# A minibinder against the helical surface of YigI

The target was YigI from Desulfosarcina, a medium/long-chain acyl-CoA thioesterase. The site was a mostly helical surface formed by a stretch near the N-terminus and a second stretch, including a short loop, from the middle of the chain.

Target sequence: MMDAEKRAARGFYTLLRELYADRLPFNRVLGISVTSVDADGATMAFSMREDLIGNVFHRILHGGVISAVLDAVGGLTASASLVERAAGLPEEKVRQMFARVGTIDLRVDYLRPGRGDGFTAGGRIMRSGRKVAVVRMEMHNTADLLVAVGTGTYMVG

Starting binder, 68 residues: SENMTPEEKQALLRYLLIRALFFGDFEPFLKEAARQGGGFTEADAERVLKLSPAEKAKASIAVFRAMQ

The predicted pose of the binder on its target:
């Protein structure tokens, strides 16, 4: 019983990774990949592209791109926090649980210009309730410079 | 290896079913169920694949439960 639940949990993390990297169309537009996901948090990465530039004079990320990626890793983090609950559900109920995950609120502080060839975003659970999860998010460039921070509130019930 | 334990076989089927319910592609689940046997055949899988999406999901859940 315990081994089966652990295997089910690993399967759900794999499914979430595929959902957020490959199956959500806007995440494909952003070009994100999921580098890690577990019950406590997630990380994503993406590369600079011409389509993501917000200031053509300085080759820096559009602020909307920063917000969108922070929200993506926040939603993934919130979804990952549900995996233990999903392990005990009938299979048809699992889709319903994850389908209800949605952003309630997102606050972003843009700390530095988004310069660089690549970026990483991480999310971690700050609070996990039955109906609402609060997630802290950070984005760095590949030189480990902190570009932005955020806090997201997600419906999870 | 292809010599999965019964527990590993069930975990694979559960994963493929849940993935099918998420993404709407039931072929991997149904082909694996037929490969595992137990009275569900490739011909059965072909019949289920031709059903409407709602009926396909219902039939696939029933197949999974019969193989528990």
């Amino acid at each position: 019983m315990m081994d089966a639940e652990k295997r089910a949990a690993r399967g759900f993390y794999t499914l979430l990774r595929e959902l957020y990297a490959d199956r959500l169309p806007f995440n494909r537009v952003l070009g994100i990949s999921v580098t890690s996901v577990d019950a406590d948090g997630a990380t994503m990465a993406f590369s600079m592209r011409e389509d993501l530039i917000g200031n053509v004079f300085h080759r820096i990320l559009h602020g909307g791109v920063i917000s969108a990626v922070l929200d993506a890793v926040g939603g993934l983090t919130a979804s990952a926090s549900l995996v233990e609950r999903a392990a005990g559900l009938p299979e048809e109920k699992v889709r319903q649980m994850f389908a209800r995950v949605g952003t309630i609120d997102l606050r972003v502080d843009y700390l530095r210009p988004g310069r660089g060839d690549g970026f990483t975003a991480g999310g971690r659970i700050m609070r996990s309730g039955r109906k609402v999860a609060v997630v802290r998010m950070e984005m760095h460039n590949t030189a480990d410079l902190l570009v932005a921070v955020g806090t997201g509130t997600y419906m999870v019930g | 290896s292809e010599n999965m334990t019964p527990e590993e076989k069930q975990a694979l089927l559960r994963y493929l079913l849940i993935r099918a319910l998420f993404f709407g592609d039931f072929e991997p689940f149904l082909k694996e169920a037929a490969r595992q046997g137990g009275g569900f055949t490739e011909a059965d899988a072909e019949r289920v694949l031709k059903l409407s999406p709602a009926e396909k999901a219902k039939a696939s859940i029933a197949v999974f439960r019969a193989m528990q």

All structures and outcomes here were computed rather than measured, so any effect on binding is a prediction.

In the starting model, the binder laid helix 1 across the site, with further contacts from helix 4. A script chose the edits, and each mutant was made from and compared with the incumbent, the best design up to that point.

## Along helix 1

The first mutant combined E7Y and L21E. Binder E7 had only grazed target A4, while binder L21 had rested against target E91 and made a backbone hydrogen bond to target R95. The mutant was far inferior by the score, and the starting design stayed. No reliable pose emerged, so there were no new contacts to inspect. A carboxylate beside target E91 would plausibly be repelled, but its effect could not be separated from that of the tyrosine.

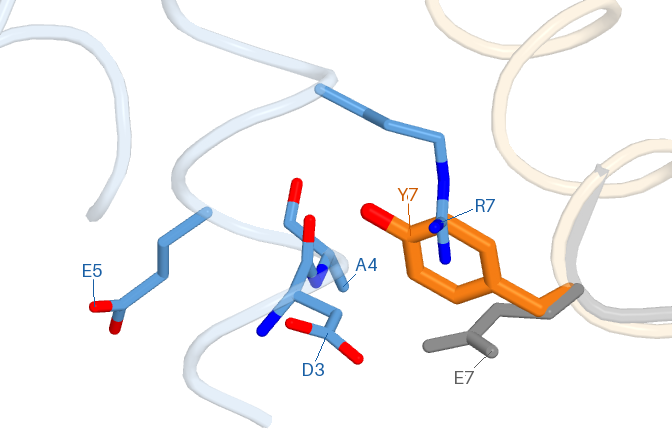
E7Y overlaid on the earlier pose, with the old side chain in gray, the new one in orange and target D3, A4, E5 and R7 in blue. In every panel, a dashed line is a polar contact in that particular model; the discussion ignores those that don't recur across predictions.

I18K and R19D changed the middle of the helix. Binder I18 had nestled among target F12, E91 and V94. Binder R19 had leaned on target L15 and formed a salt bridge with target E18, close to the like charge of target R23. By the score this pair was far inferior, and it was dropped. The binder could not be placed with confidence. Either edit could have been responsible, since one put a charge into a largely hydrophobic patch and the other set an acid opposite an acid.

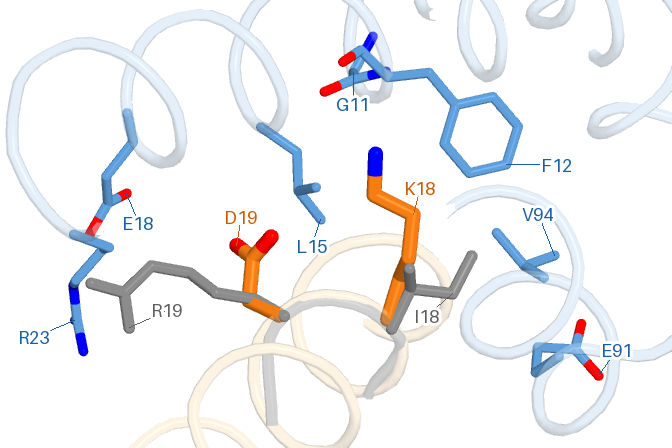
I18K and R19D overlaid on the earlier pose, near target F12, L15, E18, R23, E91 and V94.

## Around target E91 and the adjoining loop

On binder helix 4, F64L replaced a ring that had lain against target E91. This mutant was superior by the score and became the incumbent. The leucine kept that contact, while binder R65 lost its salt bridge to target E92. A smaller aliphatic side chain may have fitted more comfortably, but the contacts did not explain the gain.

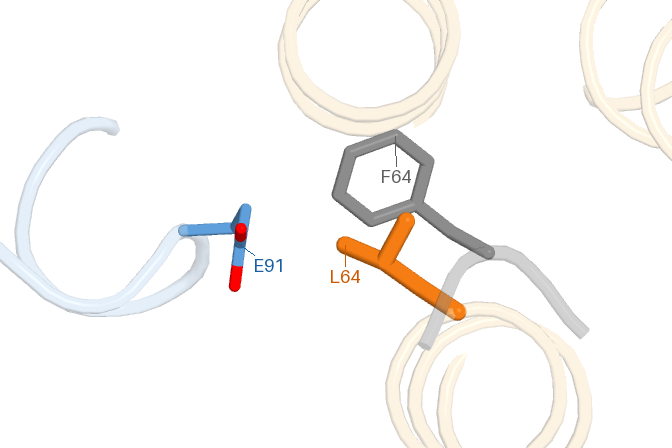
F64L beside target E91.

Next came R14Y. In the incumbent, binder R14 had donated hydrogen bonds to the backbone of target A86, A87 and L89, and had lain along target E91 in a salt bridge. The result was far inferior by the score, so the arginine stayed. The tyrosine touched target A8 and E91 without any of those polar interactions, and the salt bridge from binder E8 to target R7 also disappeared. A guanidinium group can cap the exposed carbonyls at the end of a helix while pairing with a nearby acid, and tyrosine probably could not do both jobs.

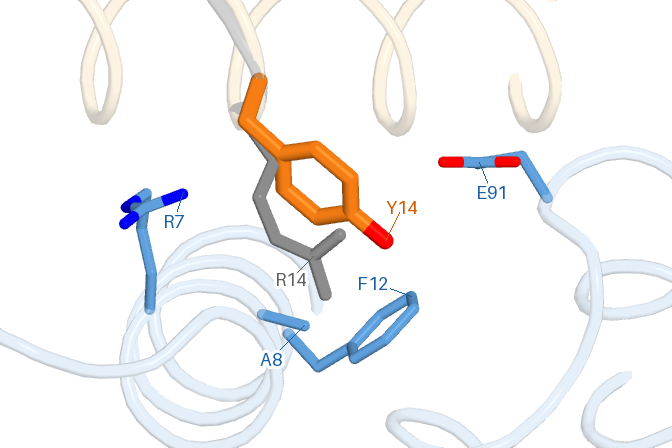
R14Y with the old binder overlaid on the new pose, near target R7, A8, F12 and E91.

R14D changed the same arginine, this time together with F22L. Binder F22 had sat among target L15, V94, R95 and F98. This mutant came out far inferior by the score and was set aside. It had no dependable pose. Aspartate has no side-chain donor for the loop carbonyls and would face the negative charge of target E91, which made it a likely culprit, although the leucine was never tested alone.

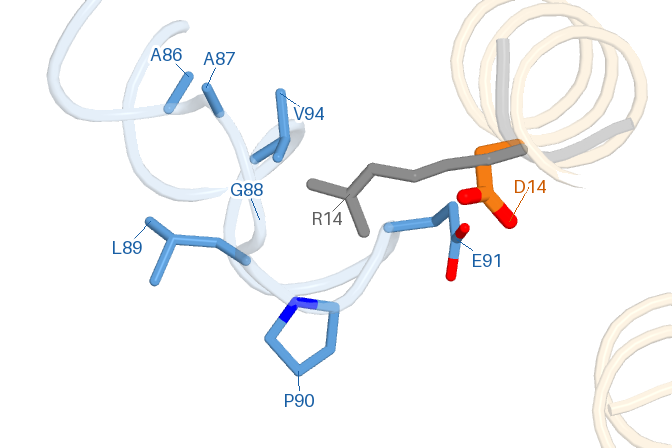
R14D beside target A86, A87, G88, L89, P90, E91 and V94.

## The flanks of helix 1

Y15E replaced a binder tyrosine that had lain over target G11. It was inferior by the score and was not kept. The glutamate only brushed that glycine, and binder R14 lost its hydrogen bond to target A87. Glycine leaves a shallow hollow on a helix surface, and a charged side chain that prefers water was probably a poor cover for it.

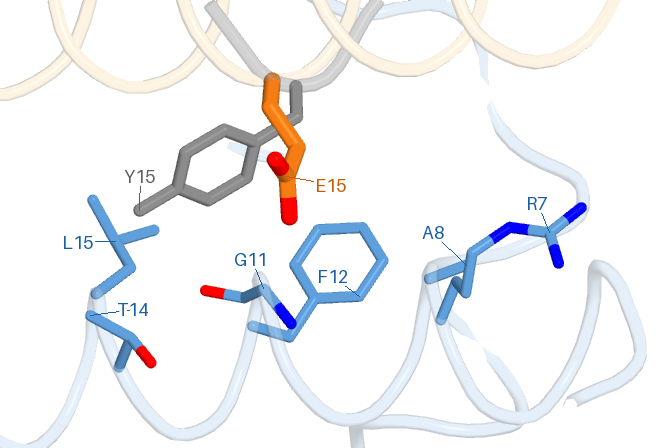
Y15E near target R7, A8, G11, F12, T14 and L15.

The next mutant paired E7I with L21K. Binder E7 had made only a glancing contact with target M1, while binder L21 still met target E91 and, through its backbone, target R95. Far inferior by the score, the pair left the incumbent in place and gave no trustworthy pose. Both an acid and a base had now fared badly at binder position 21, which suggested that losing the nonpolar side chain mattered more than the sign of the charge. Each had come with an edit at binder position 7, however, so that reading remained tentative.

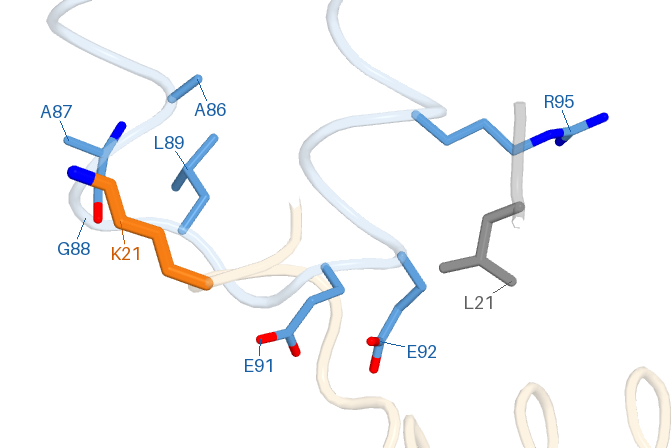
L21K overlaid on the earlier pose, near target L89, E91, E92 and R95.

## The patch around target L15

F23A and R65S shortened two side chains. Binder F23 had covered target L15, E18, L19 and R23, and in this incumbent binder R65 had formed a salt bridge with target E91. The double mutant proved far inferior by the score and was discarded. Its placement on the target was uncertain. Losing a broad packing surface, losing a charge pair, or both could have accounted for the drop.

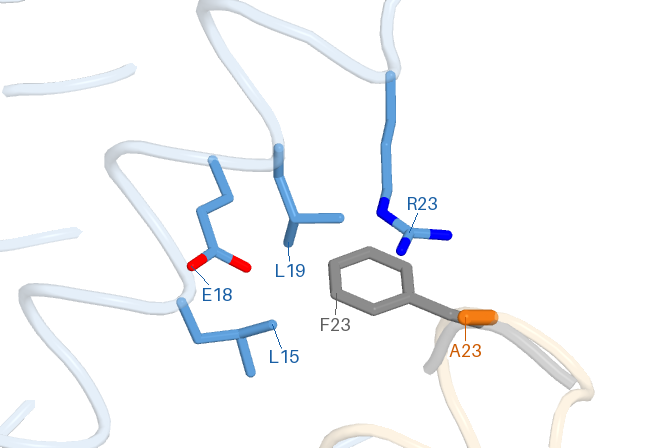
F23A facing target L15, E18, L19 and R23.

E8D and F23H altered the binder glutamate that had paired with target R7 and, again, the ring lying against target L15 and L19. By the score, the mutant was far inferior, and neither edit was carried forward. No convincing pose was found. Aspartate keeps the charge but has less reach, and histidine keeps a ring but is smaller and more polar, so either may have fallen short despite its resemblance to the original.

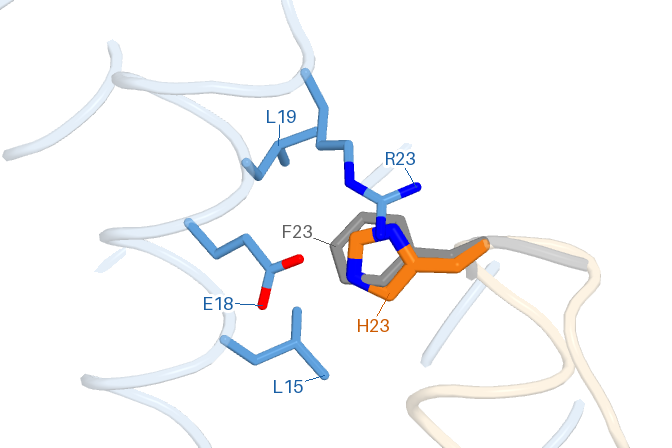
F23H overlaid on the earlier pose, facing target L15, E18, L19 and R23.

F22M exchanged the binder ring that had contacted target L15, V94, R95 and F98 for an unbranched side chain. The mutant was superior by the score and took over as the incumbent, with F64L retained. Methionine still met target L15, R95 and F98, but no longer V94. Its flexibility probably let it settle into this patch more easily than a rigid ring while keeping the contact hydrophobic.

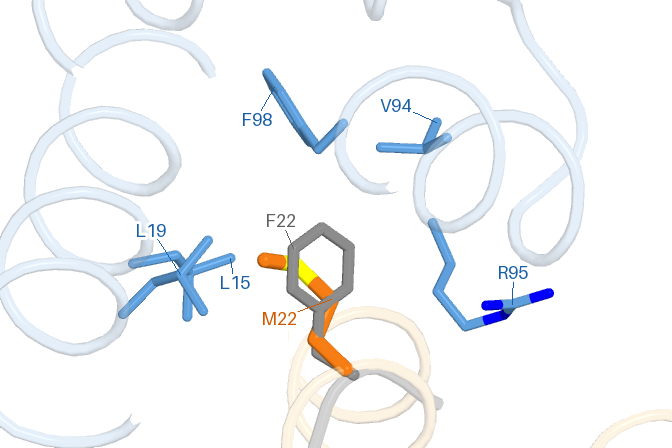
F22M among target L15, L19, V94, R95 and F98.

## Along the target's N-terminal helix

Y15M and R19K came together. Binder Y15 had touched target G11 and L15, while binder R19 had lain against target L15 and paired with target E18, near target R23. The combination was superior by the score, and both edits passed into the incumbent. Methionine now covered target G11 and F12. Lysine kept the packing and the salt bridge without the close approach to target R23. Better nonpolar contact or reduced repulsion could have helped, and this mutant could not distinguish them.

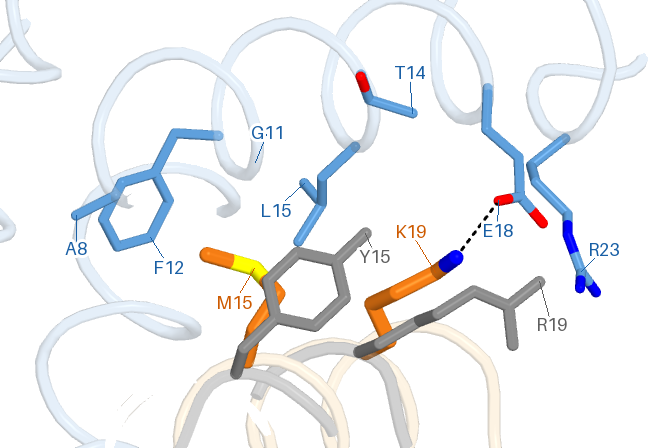
Y15M and R19K near target G11, F12, L15, E18 and R23.

E8Q removed the charge from a binder glutamate that had rested on target R7 and formed a salt bridge with it. This single edit was far inferior by the score and was rejected. The glutamine found no consistent partner on the target, and the binder adopted a different pose. Because the two side chains are nearly the same size, the charge pair seemed to help hold this end of helix 1 in register.

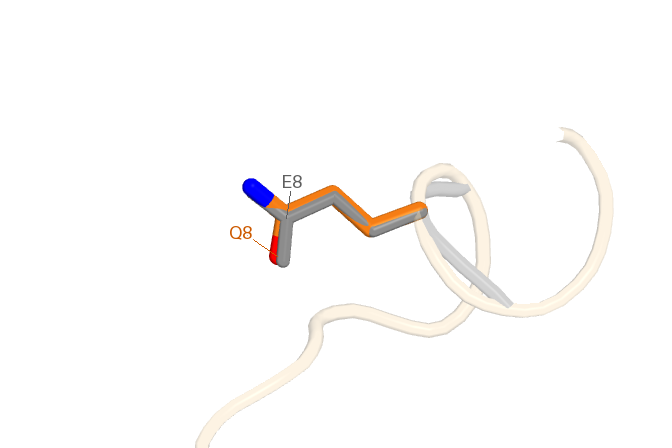
E8Q with the old binder overlaid on the new pose and no target residue near enough to be drawn.

F23E put an acid where the binder ring had contacted target E18, L19 and R23. The mutant was far inferior by the score, so phenylalanine remained. No pose could be assigned with confidence. A pairing with target R23 might have looked feasible, but target E18 was also close, and glutamate would cover target L19 poorly. As a lone edit, this supported the suspicion that the earlier alanine and histidine mutants had suffered from losing a large hydrophobic side chain.

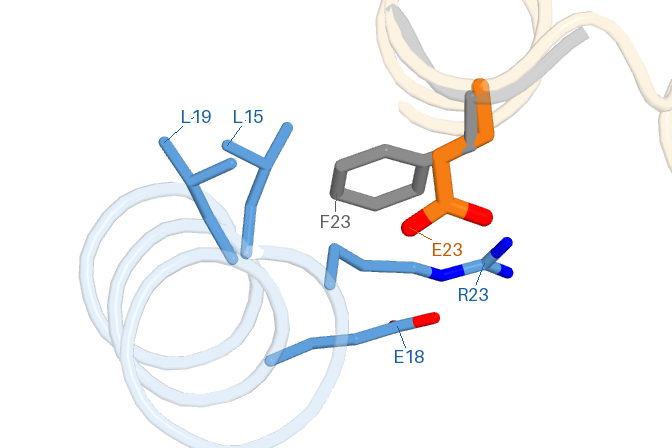
F23E overlaid on the earlier pose, beside target L15, E18, L19 and R23.

K19R and L64I were both conservative exchanges. Binder K19 had touched target L15 and paired with target E18, and binder L64 had leaned on target E91. Superior by the score, this mutant became the incumbent with both edits. Arginine kept the packing and the salt bridge but again approached target R23, while isoleucine only skimmed target E91. These contacts offered no clear reason for the gain. The result did suggest that either basic residue was acceptable at binder position 19, despite the nearby positive charge.

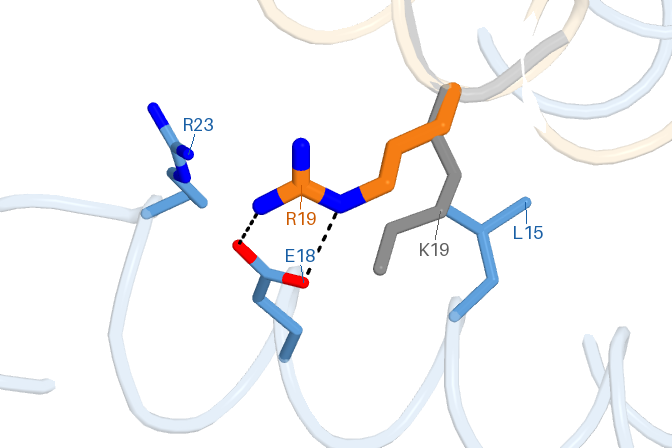
K19R beside target L15, E18 and R23.

R19P then replaced that restored arginine, the partner of target L15 and E18. It was far inferior by the score and was not retained. The model gave no reliable arrangement of the two chains. Proline cannot form the salt bridge, and it lacks the backbone amide hydrogen that a helix needs, so it may also have distorted helix 1.

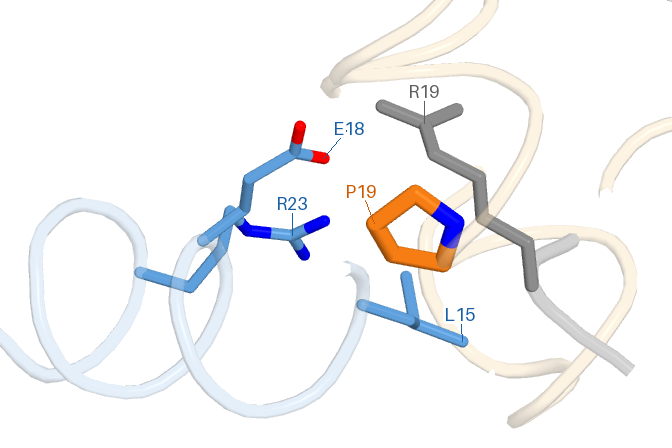
R19P near target L15, E18 and R23.

## The loop and the hydrophobic patch

R14F put a nonpolar ring in place of the binder arginine that had engaged target E91 and the backbone of target A86, A87 and L89. By the score it was far inferior, and the incumbent stood. The binder took another pose, with the phenylalanine against target V37, D38, A39, A80 and V83. Together with the tyrosine and aspartate mutants, this suggested that the arginine's charge and hydrogen bonds helped locate the binder, and that bulk was no substitute.

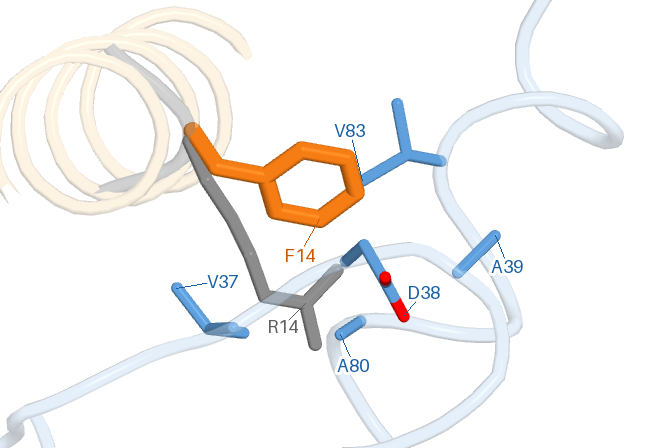
R14F with the old binder overlaid on the new pose, near target V37, D38, A39, A80 and V83.

M22Q and F23D made two neighboring binder positions polar. M22 had contacted target L15, R95 and F98, and F23 had spanned target L15, E18, L19 and R23. The pair was far inferior by the score and was dropped. No credible pose resulted, probably because the target's leucines and F98 had lost their nonpolar partners. The aspartate fitted the pattern of the other replacements at binder position 23, but the glutamine's share was unknown.

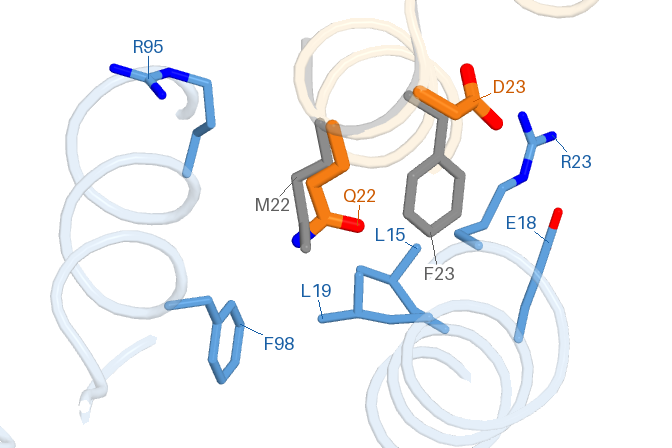
M22Q and F23D overlaid on the earlier pose, near target L15, E18, L19, R23, R95 and F98.

## The interface as a whole

The best design was the incumbent produced by K19R and L64I. It differed from the start by Y15M, F22M and F64I, with binder position 19 back at arginine. It was far superior to the start by the score, and its interface was predicted with confidence.

Final binder sequence: SENMTPEEKQALLRMLLIRALMFGDFEPFLKEAARQGGGFTEADAERVLKLSPAEKAKASIAVIRAMQ

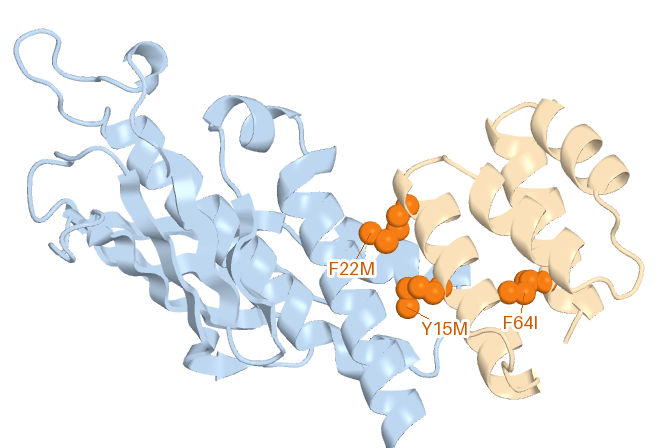
The whole final complex, with the target in pale blue, the binder in pale orange and the side chains that differ from the start as orange spheres.

The predictions favored a binder helix with a hydrophobic face held in place by charged side chains. Arginine at binder position 14 engaged the backbone around the target loop along with target E91, and glutamate at binder position 8 paired with target R7. Single edits at either position were very costly. Binder position 19 suited arginine or lysine, both long enough to lie across target L15 and reach target E18.

On the binder's hydrophobic face, the predictions favored phenylalanine at position 23, against target L15 and L19, and methionine over phenylalanine at position 22, against target R95 and F98. Methionine at binder position 15, isoleucine at 18 and leucine at 21 completed that face, although their support came from paired edits. On helix 4, an aliphatic residue at position 64 was preferred to phenylalanine, for reasons the contacts left unclear.

The models disfavored charged, polar or very small replacements on the hydrophobic face, a neutral amide at binder position 8, rings at position 14 and proline in the middle of helix 1. Mutants that set an acid opposite target E18 or E91 also fared poorly.